# Side-chain edits in a minibinder against a polyisoprenoid-binding protein

An exposed leucine sits among polar and charged residues on the β-strands of the target, a polyisoprenoid-binding protein from Campylobacterota. The starting design, a 63-residue helical minibinder, was modelled across this surface.

Target sequence: MKMIHTLALTTLLGLTAASATEYLVDSTHSTVGFKIRHMMVASVRGTFKKYSGHYDYNPKTHQIKSLEGTAQIASIFTDDKQRDEHLRSKDFFDAEKYPKMTLKLIKHTGDKALVELTIKGITKQVEFDVDYLSNESKDPWGAIKTGFELHGKISRKAYNILFNKILETGGVAVGDEVKINLELEGIKVDKKS

Starting binder: SEEEEDKKIIRAMIRALEQYVDQNPDVDSEEQRRLMLALVRLVQESGNPEEALKQFKKILAEQ

Co-folded model of the target and the binder:
């Protein structure tokens, strides 16, 4: 009697592991964004326009098994040409020396994801909230898609992004906290039978 | 396992695309998506990830 129960349990665990599938991040339907507050004025919002990524995801369990992504710093966009050029400069991101930032998932547990985030050559572990873990859907052209959102907060000073002088006109410095918003949609990569 | 080997090959294709985009700064988002969809189609239609990888590398070299 005990042997029969043990056999059934091991069979069930094996089936769930086989369902994870690779997805390519669709850069035309995703967002890699950030927001930082002015204490007296308003938020500065930006995106990175050029990025790539891929993830391994089980749409039945909503488990993210892996996620890797890269954004090109030079593609930073805040809708202000002068600010964007300054953000690329040695005062901020130093895009010439550090052209890319990267993200790699360590683990996904429930509504939390622990990631390694690398900016300006500095790597830190950051906990993100995970939202909107999707089922599969099919677009009008037949591609199978999934998606999810990651929301996190970092200290810009912890990544050696220290310059604040140009934003102090009007009396108040830009805050240290940067909110990160990743809205990801991926296209399934799987071979046909 | 066969599924793990297929994933390794698919990830090799993905890395080839990422390297190409990184090395070619004039590639815009529409061209990147076109190459991404070509990758997906090759994996789906070939049935053999190793052949799909070979064909995808030829596409990248011909850009």
């Amino acid at each position: 009697m005990k042997m029969i129960h043990t056999l059934a349990l091991t069979t069930l665990l094996g089936l769930t592991a086989a369902s994870a599938t690779e997805y390519l991040v669709d850069s035309t339907h995703s967002t890699v964004g950030f927001k930082i507050r002015h204490m007296m004025v308003a938020s500065v919002r930006g995106t990175f326009k050029k990025y790539s990524g891929h993830y391994d995801y089980n749409p039945k369990t909503h488990q993210i098994k892996s996620l890797e992504g890269t954004a090109q710093i030079a593609s930073i966009f805040t809708d202000d040409k002068q600010r964007d050029e300054h953000l690329r400069s040695k005062d901020f991101f130093d895009a010439e020396k550090y052209p890319k930032m990267t993200l790699k998932l360590i683990k996904h547990t429930g509504d939390k994801a622990l990631v390694e985030l690398t900016i300006k050559g500095i790597t830190k572990q950051v906990e993100f909230d995970v939202d909107y873990l999707s089922n599969e859907s099919k677009d009008p052209w037949g591609a199978i898609k999934t998606g999810f959102e990651l929301h996190g907060k970092i200290s810009r000073k912890a990544y050696n992004i220290l310059f604040n002088k140009i934003l102090e006109t009007g009396g108040v410095a830009v805050g240290d906290e940067v909110k990160i918003n990743l809205e990801l949609e991926g296209i399934k990569v799987d071979k046909k039978s | 396992s066969e599924e793990e080997e297929d994933k390794k090959i698919i990830r090799a294709m993905i890395r080839a695309l990422e390297q190409y985009v990184d090395q070619n700064p004039d590639v815009d988002s529409e061209e990147q998506r076109r190459l991404m969809l070509a990758l997906v189609r090759l994996v789906q239609e070939s049935g053999n990830p190793e052949e799909a990888l070979k064909q995808f590398k030829k596409i990248l070299a011909e850009q």

None of these binders was made or assayed; all structures and binding effects are computed. Each variant was compared with the template, meaning the best design up to that point.

## Leu39Ala

Binder Leu39, on helix 2, packed against target Leu24. Shortening it to alanine was predicted to diminish binding, and the template stayed. Ala39 made no stable contact, so the edit probably left part of this hydrophobic patch uncovered.

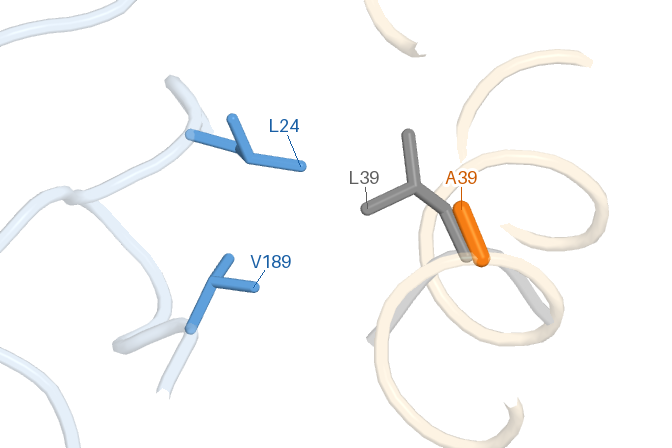
Leu39Ala is shown with the old side chain gray, the new one orange, and target Leu24 and Val189 blue. These views use one predicted model apiece and draw its polar contacts as dashes; the text follows the consensus of the predictions, so the two can differ.

## Asp22Glu and Ser29Pro

Binder Asp22, on helix 1, formed a salt bridge with target Lys100, while Ser29, at the start of helix 2, grazed target Ser27 and Thr28. The pair of edits was predicted to boost binding and was carried forward. Binder Glu22 kept the bridge, Pro29 made a backbone hydrogen bond to Ser27, and binder Gln32 also packed on Ser27. Proline may have steadied the helix start, but neither edit could be credited alone.

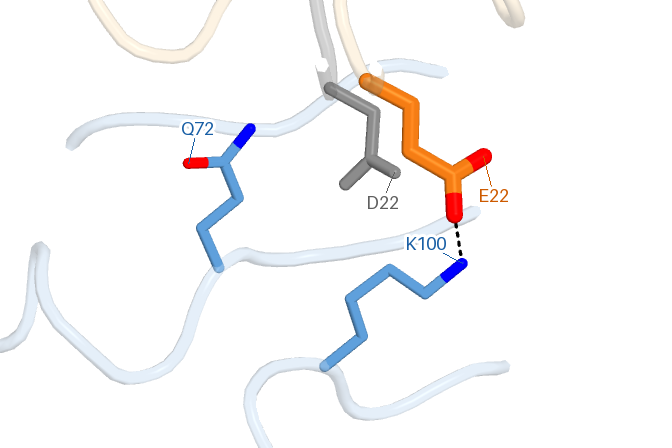
Asp22Glu is shown with target Gln72 and Lys100.

## Leu39Phe

In the new template, binder Leu39 lay against target Leu24 and Val189. Phenylalanine here was predicted to be very harmful and was dropped. The ring touched the same residues, while binder Val43 lost target Asp190 and Gln32 lost Ser27. These changes hardly explained so large a penalty, though the bulkier ring may have fitted poorly.

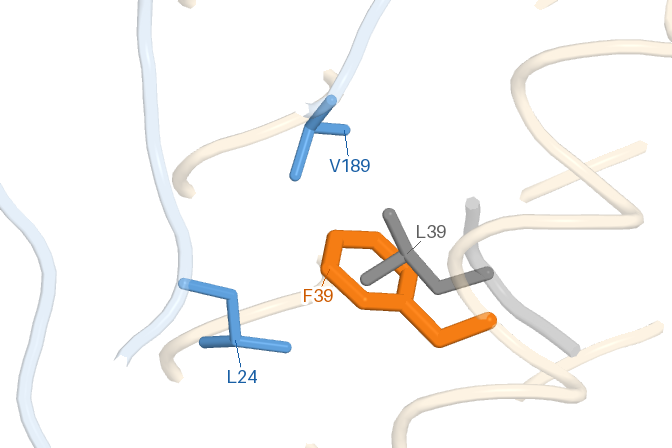
Leu39Phe is shown with target Leu24 and Val189.

## Val40Trp and Val43Gln

On helix 2, binder Val40 contacted target Ile187, and Val43 rested on Val189, Asp190 and Lys191. Together, the edits were predicted to diminish binding sharply, so the template stood. No reliable bound arrangement emerged. Tryptophan's bulk or glutamine's polarity could have disturbed this close packing.

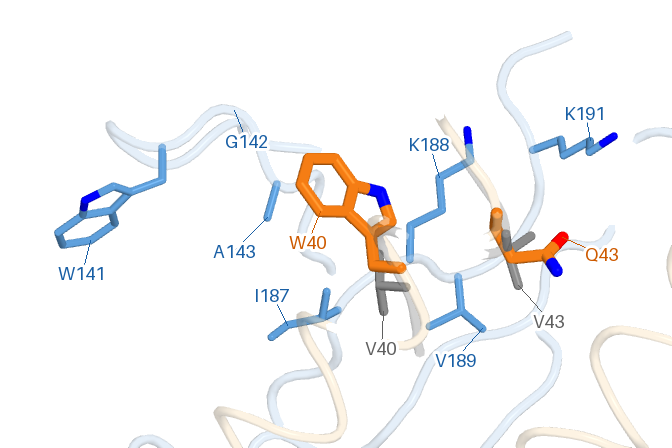
Val40Trp and Val43Gln are shown with nearby target residues, including Trp141, Ile187, Val189 and Lys191.

## Arg11Glu and Pro29Gln

Binder Arg11, on helix 1, formed salt bridges with target Glu22 and Asp56, and the Pro29 backbone hydrogen-bonded to target Ser27. This combination was predicted to be harmful and was not kept. Gln29 hydrogen-bonded to the backbone of target Ser27 and Lys49, but Glu11 lost the bridges and put a negative charge near target Glu22. The charge reversal was the likelier cause, although it was not isolated.

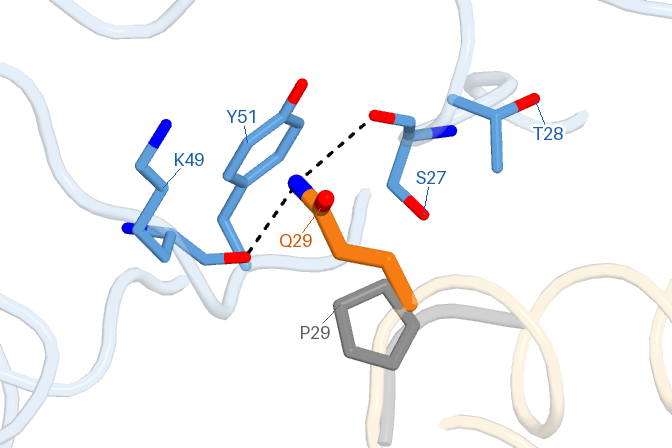
Pro29Gln is shown with target Ser27, Thr28, Lys49 and Tyr51.

## Lys7Met and Gly47Arg

Binder Lys7, on helix 1, bonded to the backbone of target Ala20 and paired with Asp56; Gly47, in a loop, only brushed target Lys191. The edits were predicted to be harmless but brought no gain, leaving the template unchanged. Met7 packed on target Glu22, and Arg47 found no lasting partner. The polar contacts of Lys7 therefore seemed dispensable.

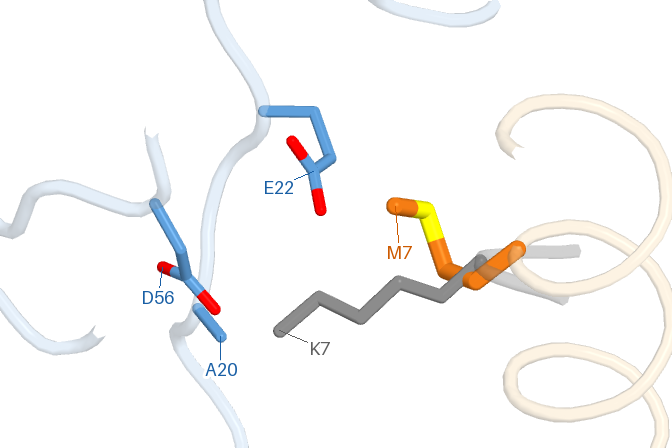
Lys7Met is shown with target Ala20, Glu22 and Asp56.

## Glu22Phe

Binder Glu22 formed a salt bridge with target Lys100. Predicted binding was about the same with phenylalanine, and the template kept glutamate. The ring packed on target Gln72, Pro99 and Lys100, perhaps making up for the lost charge pair.

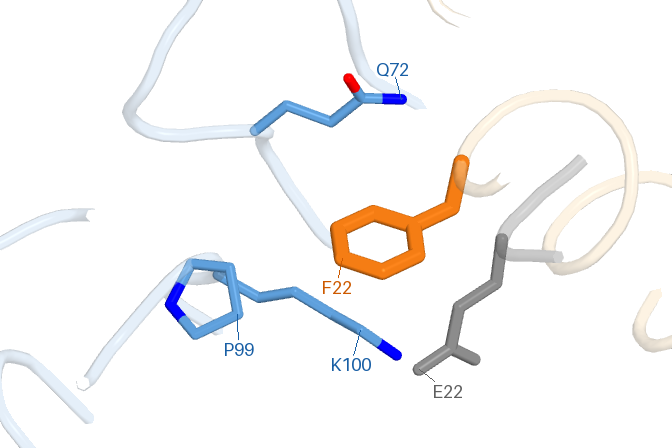
Glu22Phe is shown with target Gln72, Pro99 and Lys100.

## Leu37Phe

Binder Leu37, on helix 2, only just reached target Ile187. The larger phenylalanine was predicted to be harmless, though no improvement, and was not adopted. It packed on Ile187, but binder Pro29 and Gln32 lost their contacts with target Ser27, possibly cancelling the benefit.

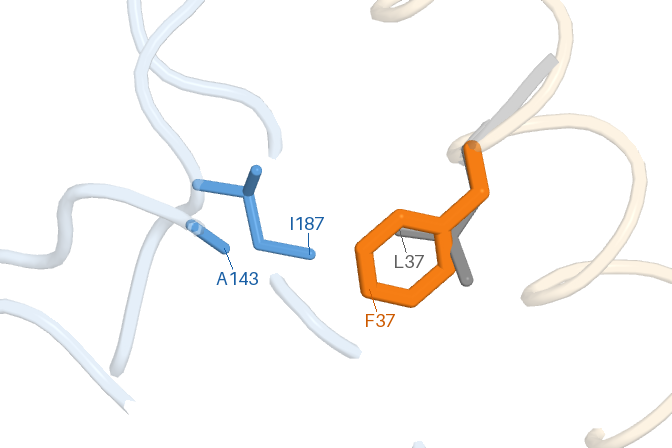
Leu37Phe is shown with target Ala143 and Ile187.

## Met36Ile

Binder Met36, midway along helix 2, lay on target Leu24 and Asp26. Isoleucine was predicted to boost binding strongly, and this variant became the template. Ile36 spanned target Leu24 and Ile187, trading an acidic neighbor for a hydrophobic one. Binder Pro29 and Glu30 now packed on target Thr28, and Gln32 hydrogen-bonded to Ser27, although Pro29 lost its hydrogen bond and Lys7 its salt bridge. The compact, less flexible side chain probably seated the helix better.

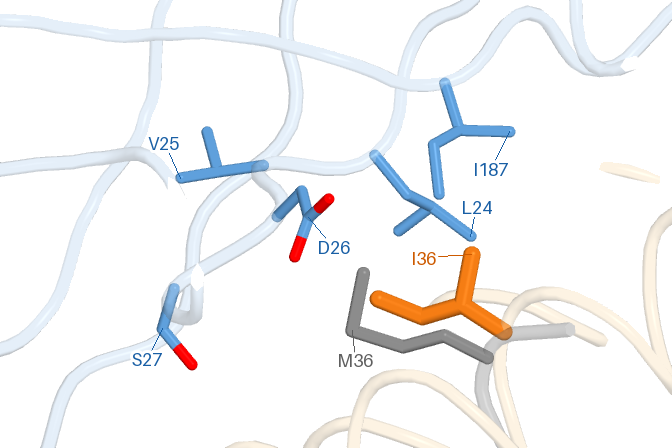
Met36Ile is shown with target Leu24, Val25, Asp26, Ser27 and Ile187.

## Arg11Ala and Gln32Tyr

Binder Arg11 paired with target Glu22 and Asp56, while Gln32, on helix 2, hydrogen-bonded to target Ser27 and the Tyr51 backbone. Replacing both was predicted to diminish binding, and the template was retained. Ala11 had no consistent contact, and Tyr32 merely packed on target Ser52. Either loss of polar bonding could have been responsible.

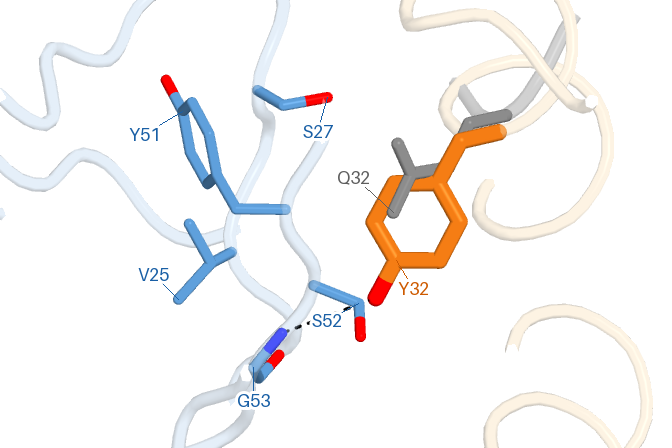
Gln32Tyr is shown with target Val25, Ser27, Tyr51, Ser52 and Gly53.

## Leu39Ile

Binder Leu39 still touched both target Leu24 and Val189. Its isomer isoleucine was predicted to be harmful and was set aside. Ile39 reached Val189 but not Leu24. Alongside the alanine and phenylalanine variants, this suggested that the position needed leucine's shape as well as its hydrophobicity.

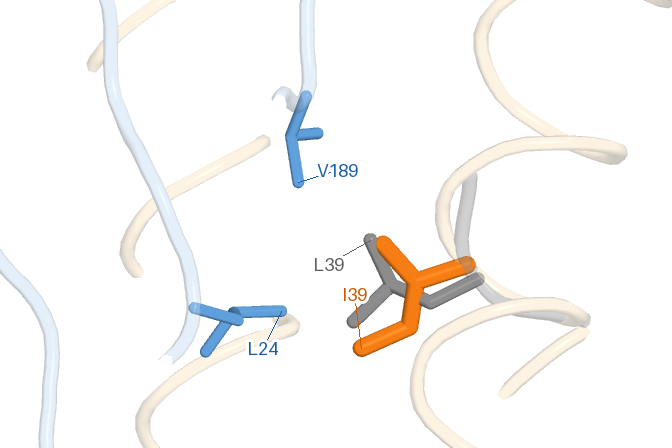
Leu39Ile is shown with target Leu24 and Val189.

## Pro49Leu

Binder Pro49, on helix 3, packed against target Lys191. Leucine was predicted to be helpful and entered the template. It touched the same lysine, so the contacts did not explain the gain. It may have covered the nonpolar stem of Lys191 more fully.

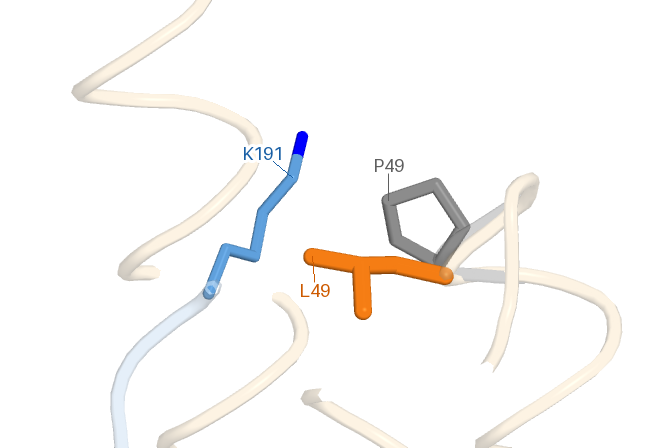
Pro49Leu is shown with target Lys191.

## Val43Tyr

Binder Val43 nestled against target Val189, Asp190 and Lys191. With tyrosine in its place, binding was predicted to diminish greatly, and valine stayed. The complex could not be modelled with confidence. This echoed the variant containing Gln43 and suggested little room for a larger, more polar residue.

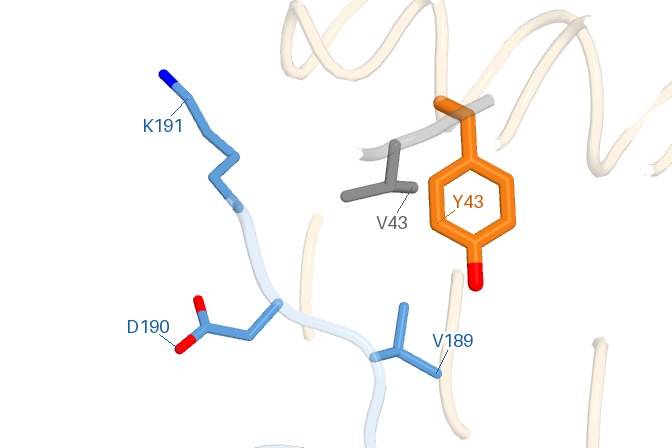
Val43Tyr is shown laid onto the template's pose, with target Val189, Asp190 and Lys191.

## Lys7Arg and Leu39His

Binder Lys7 hydrogen-bonded to the backbone of target Ala20, and Leu39 spanned target Leu24 and Val189. The double edit was predicted to be harmful and was discarded. Arg7 kept the hydrogen bond and added packing on Ala20. His39 lost Leu24, and packing around Val189 rearranged. Given the other variants at position 39, histidine was the more plausible cause, though it was not tried alone.

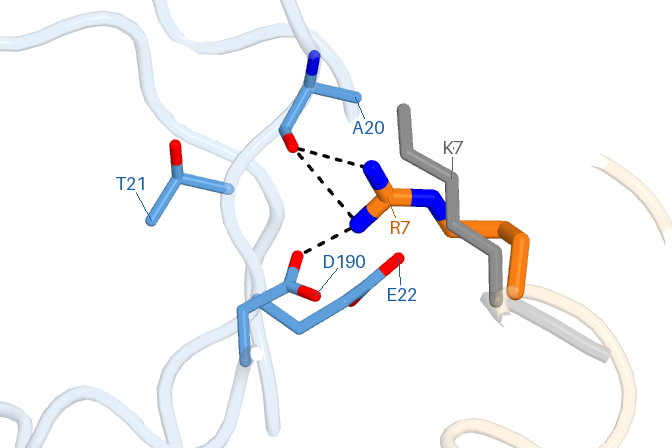
Lys7Arg is shown with target Ala20, Thr21, Glu22 and Asp190.

## Pro29Lys

Binder Pro29 packed on target Ser27 and Thr28. Lysine was predicted to leave binding essentially unchanged, so proline remained. Lys29 kept those contacts and reached target Lys49, while binder Glu30 lost Thr28. Proline thus appeared not to be essential here.

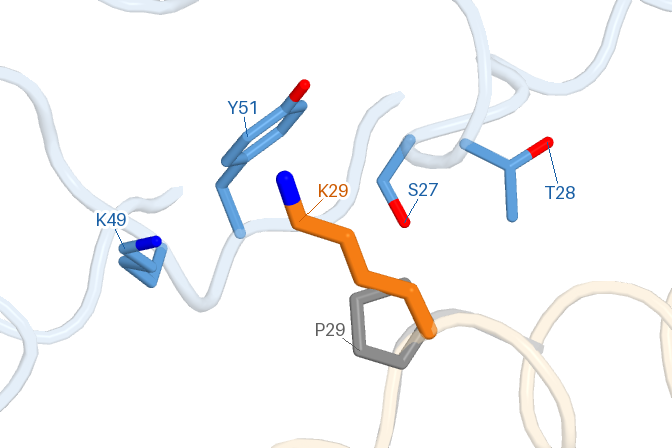
Pro29Lys is shown with target Ser27, Thr28, Lys49 and Tyr51.

## The final design

The best design carried Asp22Glu, Ser29Pro, Met36Ile and Pro49Leu. It was predicted to bind far better than the starting design, with a confidently modelled interface.

Final binder: SEEEEDKKIIRAMIRALEQYVEQNPDVDPEEQRRLILALVRLVQESGNLEEALKQFKKILAEQ

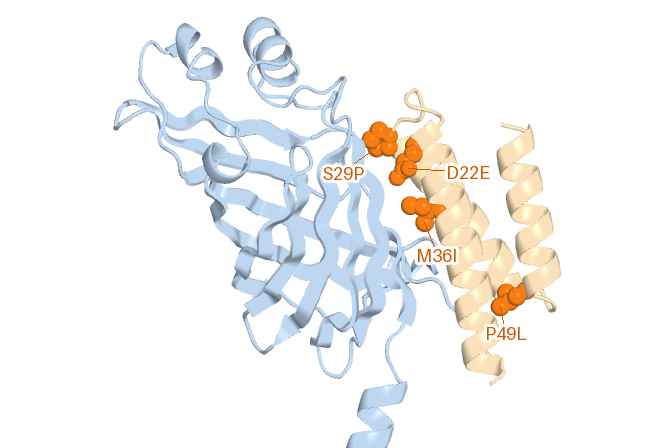
The final complex is shown with the target pale blue, the binder pale orange, and the changed side chains as orange spheres.

## What the predictions favor

The predictions favor closely fitted aliphatic side chains over target Leu24, Ile187 and Val189. On binder helix 2, that means isoleucine at 36, leucine at 39 and valine at 43, supported by Val40 and by Ile10 and Ile14 from helix 1. Leucine is preferred to proline at binder position 49, beside target Lys191.

Around this core, they favor keeping binder Arg11 opposite target Glu22 and Asp56, and binder Gln32 bonded to target Ser27 and the Tyr51 backbone, although both were changed only in paired edits. Binder positions 7, 22, 29, 37 and 47 appear more tolerant. The main things to avoid are aromatic rings at 39 and 43, a smaller or differently branched residue at 39, and probably tryptophan at 40, glutamine at 43 or a negative charge at 11.